The target is thioredoxin-interacting protein: MVIVRPGNKYEYKFSFGLPEGPLGTSFKEKYGCVDYWVKAFLDRPSQPTQETKKHFEVMELVDINSPDLMAPVSAKKEKKVSCMFIPDGRVSVSARIDRKGFCEGDDISTHADFANTCSHIVVPKAAIVARHTYLANGQTKVLTQKLSSVRGNHIISGTCSSWRGKNLRVQKTRLSILGCNIFRVEYSLLICVSVPGSKKVILDLPLVIGSRSGLSSQSSSMASRASSEMSWIDLNIPDTPEAPPCYMDIIPEDH

The starting nanobody, numbered sequentially along its chain: QVQLQESGGGLVQAGGSLRLSCVASGRSLSDDDMVWFRQAPGKERKFVAAIEDGITDYAESVKGRFTISRDNAKNTVHLQMNSLKPEDTAVYYCHSEDDFTGDEYWGKGTQVTVSS

Backbone model:
Amino acid sequence: MVIVRPGNKYEYKFSFGLPEGPLGTSFKEKYGCVDYWVKAFLDRPSQPTQETKKHFEVMELVDINSPDLMAPVSAKKEKKVSCMFIPDGRVSVSARIDRKGFCEGDDISTHADFANTCSHIVVPKAAIVARHTYLANGQTKVLTQKLSSVRGNHIISGTCSSWRGKNLRVQKTRLSILGCNIFRVEYSLLICVSVPGSKKVILDLPLVIGSRSGLSSQSSSMASRASSEMSWIDLNIPDTPEAPPCYMDIIPEDH
Amino acid sequence: QVQLQESGGGLVQAGGSLRLSCVASGRSLSDDDMVWFRQAPGKERKFVAAIEDGITDYAESVKGRFTISRDNAKNTVHLQMNSLKPEDTAVYYCHSEDDFTGDEYWGKGTQVTVSS
Repeated sequence: MVIVRPGNKYEYKFSFGLPEGPLGTSFKEKYGCVDYWVKAFLDRPSQPTQETKKHFEVMELVDINSPDLMAPVSAKKEKKVSCMFIPDGRVSVSARIDRKGFCEGDDISTHADFANTCSHIVVPKAAIVARHTYLANGQTKVLTQKLSSVRGNHIISGTCSSWRGKNLRVQKTRLSILGCNIFRVEYSLLICVSVPGSKKVILDLPLVIGSRSGLSSQSSSMASRASSEMSWIDLNIPDTPEAPPCYMDIIPEDH
Repeated sequence: QVQLQESGGGLVQAGGSLRLSCVASGRSLSDDDMVWFRQAPGKERKFVAAIEDGITDYAESVKGRFTISRDNAKNTVHLQMNSLKPEDTAVYYCHSEDDFTGDEYWGKGTQVTVSS
């Protein structure tokens, strides 16, 4: 029990851990948000309860050095080319990256093999693509954003080409959001081969954008638990003081 | 909303020339490949020419006669058609596809008629 005197300022420090279990990443976007906040209450006898509220952010921790994210990713695709329903050879693409997880500022070193047996010149391209998925009320909305991109040399008919470590830089972007039920941010390295007069060949290599263990020791502290900061509460105490309690709650707000 | 609009078609005698244009609105053409197709009456749509990032490709039947070019400042692609033949008679369409979503955009077409 704390006795507070009229006209005085009192400061209280407190900390507590976040609730166990998965917490969705804080976000605020056009189609929804997740906010977290704490409330403090001042209860005085015969007075209305006063409250104050402080927002904080929760960030999903994604350690790119976990075994699944350090493993290589590979894919391949072959497409029959047709012009006006007449067969015109094939285009094939195979690709590999040395890991799935990356940080902002990393280069994605891409290894790829292209084969062109169609009669046209084809152009290989790659881009990092962010896909924002909103899920609410049985509805799904997907927004796609192209980030870093590169173009390779064209490939003439009857020839092959390869990339041996063609780099794409991971630009500053939102971290992957994989554990939230109403909003996902997913990344892919897309490799596209343009085929005139036909649909493009698109190869999808999934990515995860996150943080490193060594760098993440600071980020993990910030991401795995919210910083509990001192809450200063301006107490207006009546002339007949009593010992009011001060409380703090964590109330997540979902959409 | 993405729209492609062709222009420059018409009637011309064999051996003549026409210049087609395709103007885009709602997206920049500088980031996409652009393709010209043509469709003769009662026939399937056929590839004519493509341009992507300054690299051009042509159907064998038009090589040396047609030239595709791009004016990024006007968001326009051109098809210069020289030494026209009656078999070039068709409706000409411009086409674009989003590299990474696969969405396709087509113009309404412009008629080219080559009389013998």

Every structure and outcome here reflects a computed view of the interface, not a laboratory measurement.

## Variant 1: position 57

In the parent (the best design so far), D57 of CDR2 hydrogen-bonds to target H120. Does binding get worse or better with D to S at position 57?

Prediction: Most likely neither, so the parent stays. The variant's placement is uncertain, but this hydrogen bond appears dispensable.

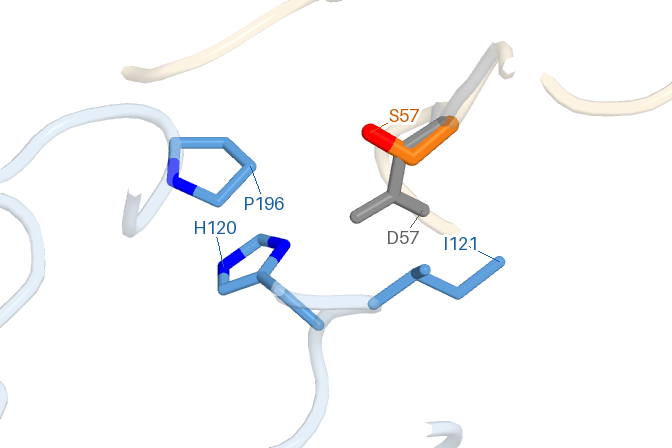
D to S at position 57, overlaid on the parent's pose, with the old side chain gray, the new one orange and target H120, I121 and P196 blue. Dashes in these pictures mark polar contacts in a single prediction; a bond that most other predictions lack is treated as absent in the text.

## Variant 2: positions 50 and 100

Binder A50 rests against target P196, and F100 of CDR3 against target A126, A127, K146, L190 and C192. How should A to V at position 50 with F to I at position 100 rank?

Prediction: Below the parent, with no reliable pose. Isoleucine may fill the largely nonpolar patch less well, though either change could be responsible.

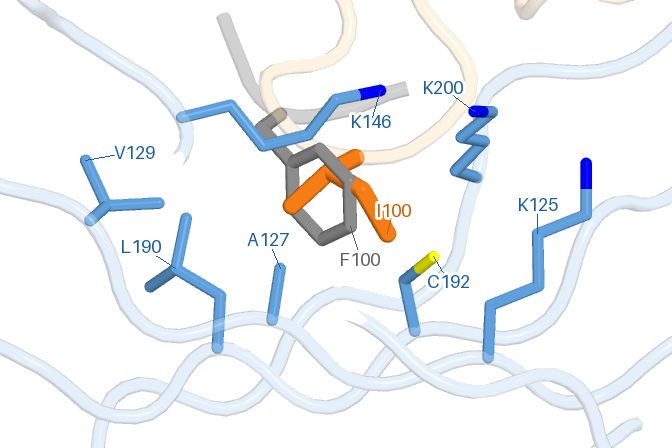
F to I at position 100, near target A127, K146, L190 and C192.

## Variant 3: position 53

Binder D53 of CDR2 lies against target R151 and forms a salt bridge with it. Is D to T at position 53 worth keeping?

Prediction: Not especially; binding barely changes. T53 hydrogen-bonds to R151, perhaps compensating for the lost bridge.

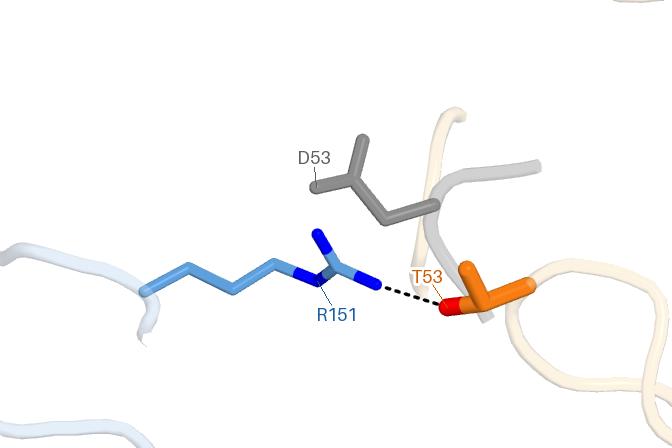
D to T at position 53, beside target R151.

## Variant 4: position 100

Binder F100 covers the target patch around A127 and L190. Does F to Q at position 100 compromise binding?

Prediction: Yes, binding is compromised. No dependable pose emerges, but a polar amide is probably a poor substitute for a nonpolar ring here.

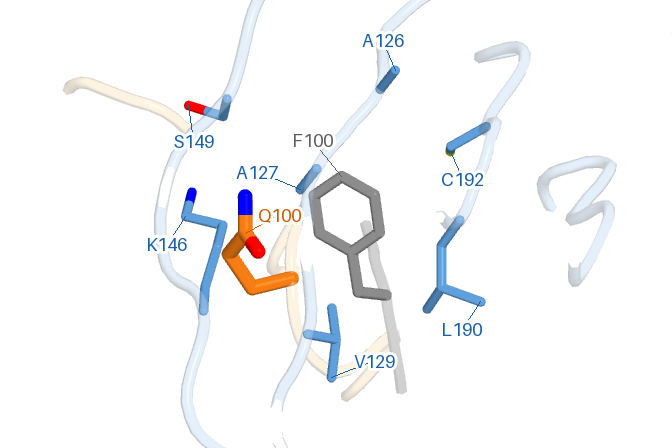
F to Q at position 100, overlaid on the parent's pose, near target A127, L190 and C192.

## Variant 5: positions 56 and 99

Binder T56 has no steady target contact, while D99 of CDR3 bridges to target K125 and K200 and touches C192. Do T to K at position 56 and D to K at position 99 make a weaker binder?

Prediction: Yes, a weaker binder, with uncertain placement. The target lysines may repel K99, although its effect cannot be separated from that of K56.

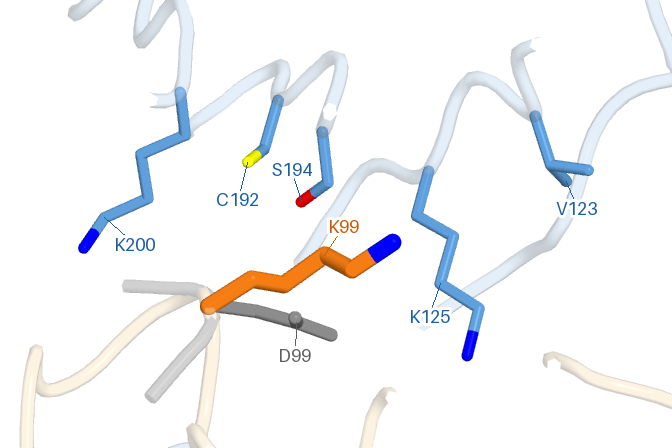
D to K at position 99, near target K125, C192 and K200.

## Variant 6: position 102

Binder G102 of CDR3 makes no consistent target contact. Is binding worse or better with G to L at position 102?

Prediction: Most likely neither. L102 reaches target K200 and I202, but the added contact brings no evident benefit.

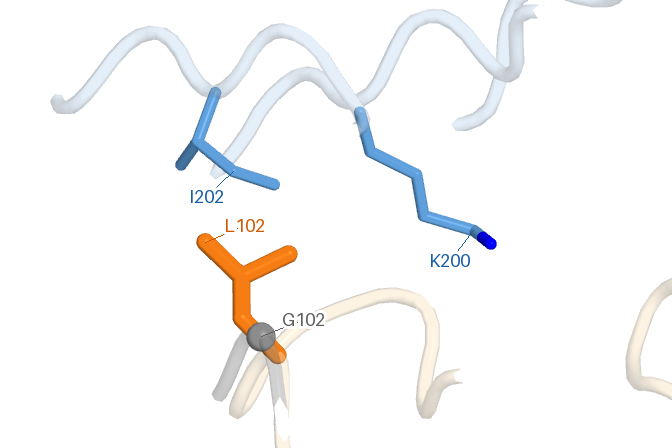
G to L at position 102, beside target K200 and I202.

## Variant 7: position 99

Binder D99 pairs with target K125 and K200 and touches C192. Where does D to S at position 99 rank?

Prediction: Below the parent. The pose is unresolved, but serine probably gives up the salt bridges while being too small to offer packing in exchange.

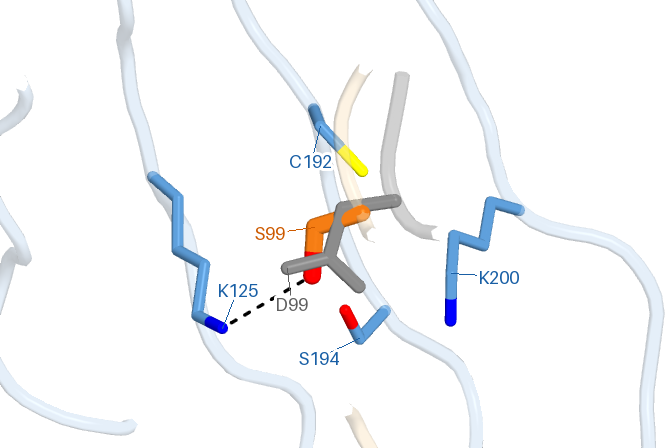
D to S at position 99, near target K125, C192 and K200.

## Variant 8: position 98

Binder D98 of CDR3 only grazes target K200. Would D to Y at position 98 be worth adopting?

Prediction: No, binding declines with it. The variant cannot be placed reliably, and the faint original contact does not explain the loss.

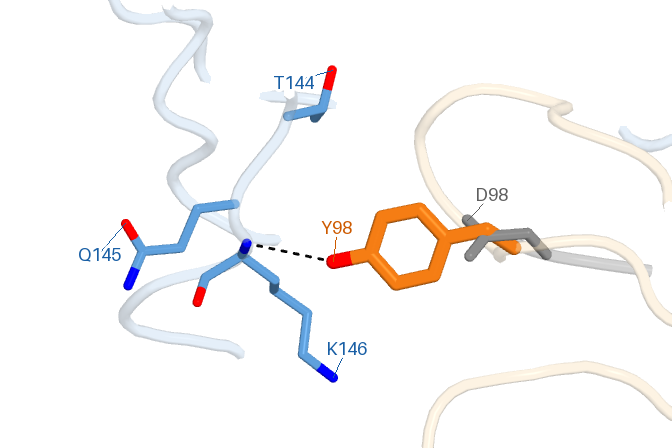
D to Y at position 98, near target T144, Q145 and K146.

## Variant 9: position 52

Binder E52 of CDR2 forms a salt bridge with target K125 and a hydrogen bond with S194. Does E to D at position 52 compromise binding?

Prediction: It doesn't; it strengthens it, and this variant becomes the parent. D52 loses the S194 bond but bridges to both K125 and R151 of the target, suggesting that the shorter acid fits better between them. Binder E97 also gains a salt bridge with target K199.

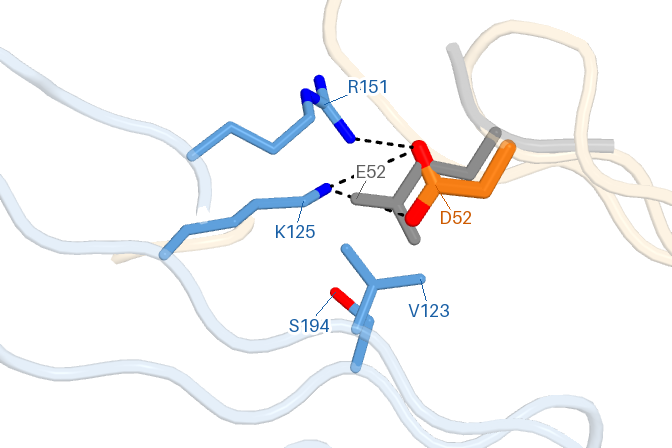
E to D at position 52, near target K125, R151 and S194.

## Variant 10: position 31

Binder D31 of CDR1 makes a backbone hydrogen bond to target R151. Does D to S at position 31 weaken the binder?

Prediction: Not weaker, just equivalent. S31 keeps the bond, as expected for a backbone contact.

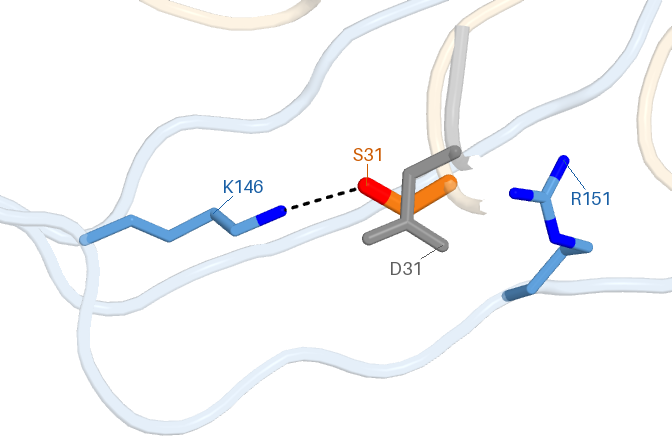
D to S at position 31, near target K146 and R151.

## Variant 11: position 53

Binder D53 lies against target R151, pairing with its charge. Does binding get worse or better with D to Y at position 53?

Prediction: Most likely neither. Y53 leans on R151, which may offset the missing salt bridge. Binder D31 and E97 lose their links to target R151 and K199, respectively.

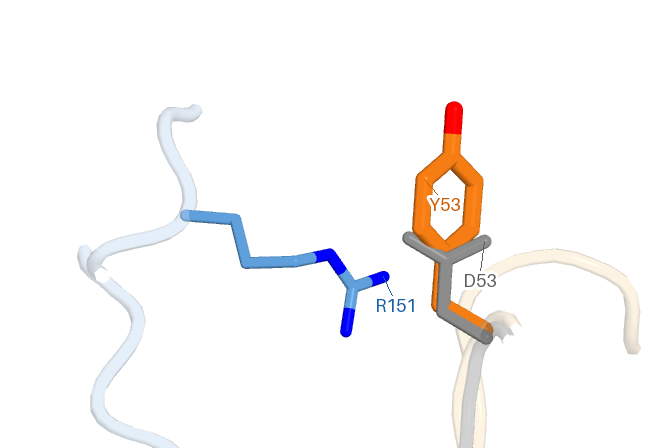
D to Y at position 53, beside target R151.

## Variant 12: position 102

Binder G102 now brushes target K199. How should G to T at position 102 rank?

Prediction: Level with the parent. T102 likewise only skims K199, suggesting a peripheral position. Binder I55 loses contact with target I121, and binder E97 its bridge to K199.

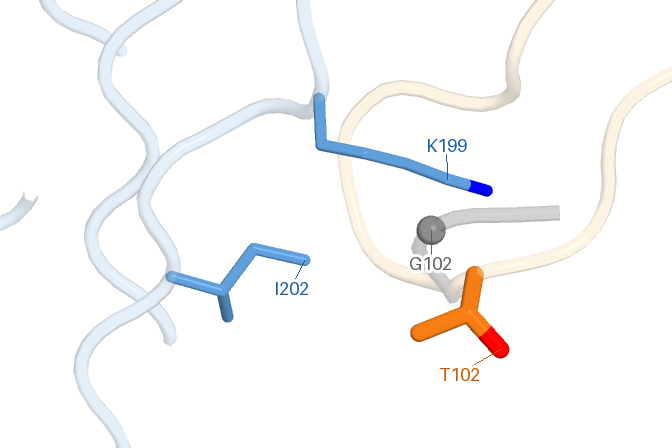
G to T at position 102, near target K199 and I202.

## Variant 13: positions 33 and 102

Binder D33 of CDR1 forms a salt bridge with target K200, while G102 grazes target K199. Are D to E at position 33 and G to K at position 102 worth keeping?

Prediction: Yes, binding improves, and both carry forward. E33 keeps the bridge and hydrogen-bonds to the backbone of target G197, while K102 hardly meets target I202. Binder D31, D52 and D53 gain polar links to target R151, S194 and H154, respectively, though contacts with target M84, H120 and K199 drop away. Glutamate's longer reach is a plausible cause, but neither change is tested alone.

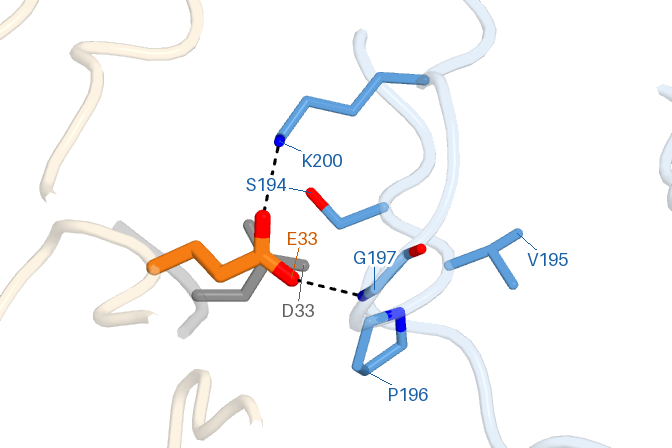
D to E at position 33, near target P196, G197 and K200.

## Variant 14: positions 55 and 99

Binder I55 of CDR2 sits against target I121, H154 and P196, while D99 bridges to target K125 and K200 and touches C192. Do I to V at position 55 and D to Y at position 99 compromise binding?

Prediction: They don't; they strengthen it, giving a new parent. V55 adds target V123 to the existing contacts. Y99 loses the salt bridges but lies against C192 and K200 and hydrogen-bonds to the latter, so packing may stand in for charge. Elsewhere, binder D31 gains a bridge to target K146, and binder R27 no longer sits near that like charge. Credit belongs to the two changes jointly.

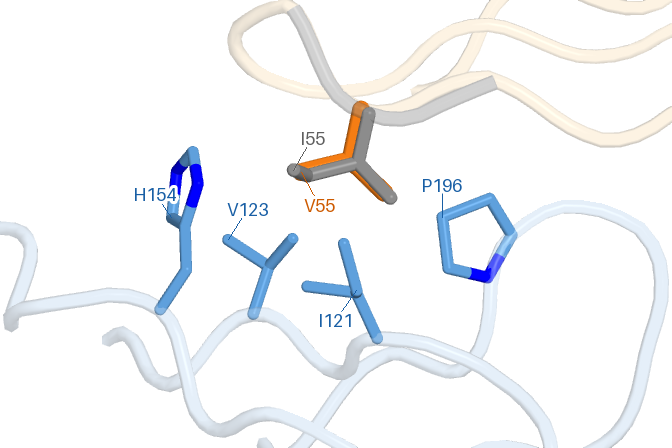
I to V at position 55, near target I121, V123, H154 and P196.

## Variant 15: position 100

Binder F100 nestles among target K125, A126, A127, K146, L190 and C192. Does F to E at position 100 make a weaker binder?

Prediction: Yes, a far weaker one, with no trustworthy pose. Despite the flanking lysines, this patch seems to need nonpolar bulk, and burying a charge is costly.

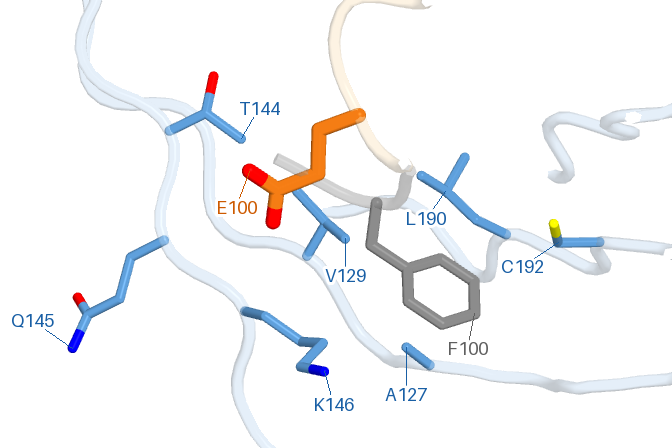
F to E at position 100, near target A127, K146, L190 and C192.

## Variant 16: position 57

Binder D57 now only brushes target H120 and P196. Is binding worse or better with D to E at position 57?

Prediction: Better, most likely, and the change is kept. E57 hydrogen-bonds to target H120 and lies along H120, V195 and P196, so the extra methylene probably supplies the needed reach. Binder T101 gains contact with target Q145, while binder D52 and D53 let go of target S194 and V123, respectively.

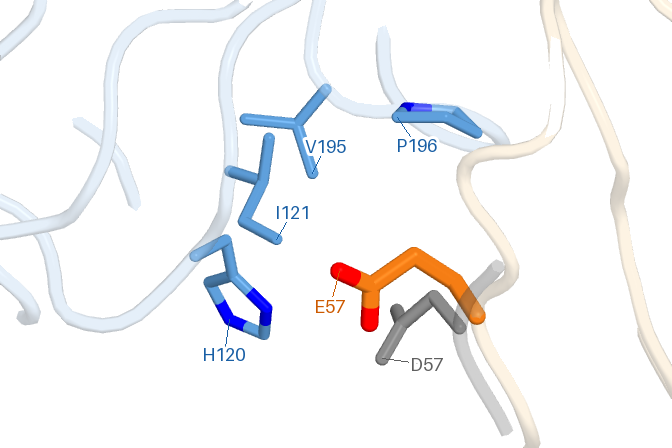
D to E at position 57, near target H120, V195 and P196.

## Variant 17: position 52

Binder D52 bridges to target K125 and touches P196. Where does D to G at position 52 rank?

Prediction: Far below the parent. Placement is uncertain, but glycine cannot form the salt bridge and may also loosen CDR2.

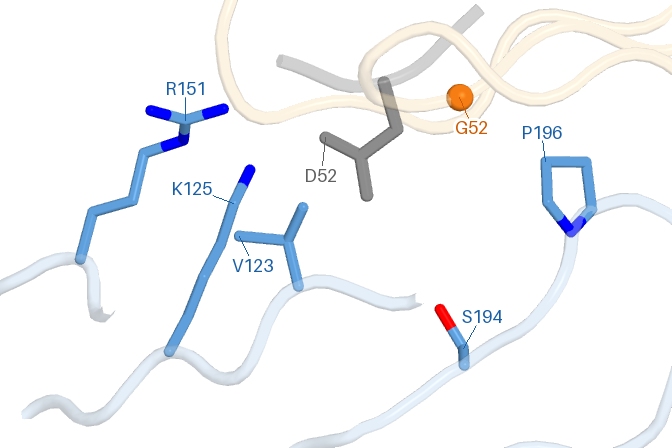
D to G at position 52, near target K125, R151 and P196.

## What the target asks of a binder

The best design is variant 16, predicted to bind far better than the start, with E33, D52, V55, E57, Y99 and K102: QVQLQESGGGLVQAGGSLRLSCVASGRSLSDDEMVWFRQAPGKERKFVAAIDDGVTEYAESVKGRFTISRDNAKNTVHLQMNSLKPEDTAVYYCHSEDYFTKDEYWGKGTQVTVSS

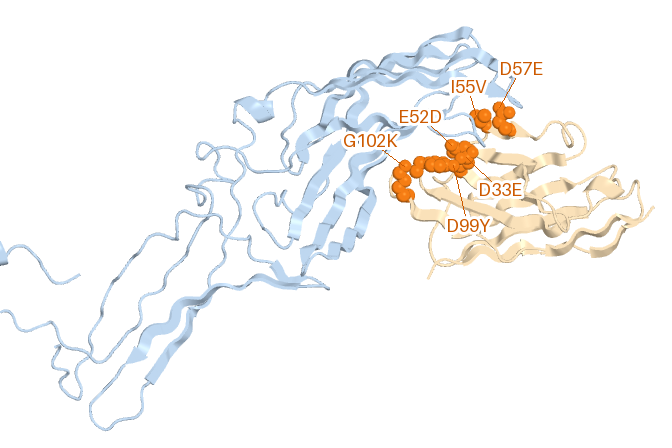
The final complex, with the target pale blue, the binder pale orange and side chains that differ from the start as orange spheres.

The predictions favor two anchors on the binder: phenylalanine at 100, on the target's nonpolar patch around A127 and L190, and a short acid at 52, facing target K125. Around them, they favor glutamate at 57 to reach target H120. Glutamate at 33 and tyrosine at 99, both by target K200, and valine at 55, by target V123, also appear suitable, though each arrives in a paired change. Binder positions 31, 53 and 102 tolerate the substitutions tried.

The predictions argue against polar or charged residues at 100, glycine at 52, tyrosine at 98, and serine or possibly lysine at 99. Acids generally suit this lysine-rich surface, provided its nonpolar patch still meets a nonpolar partner.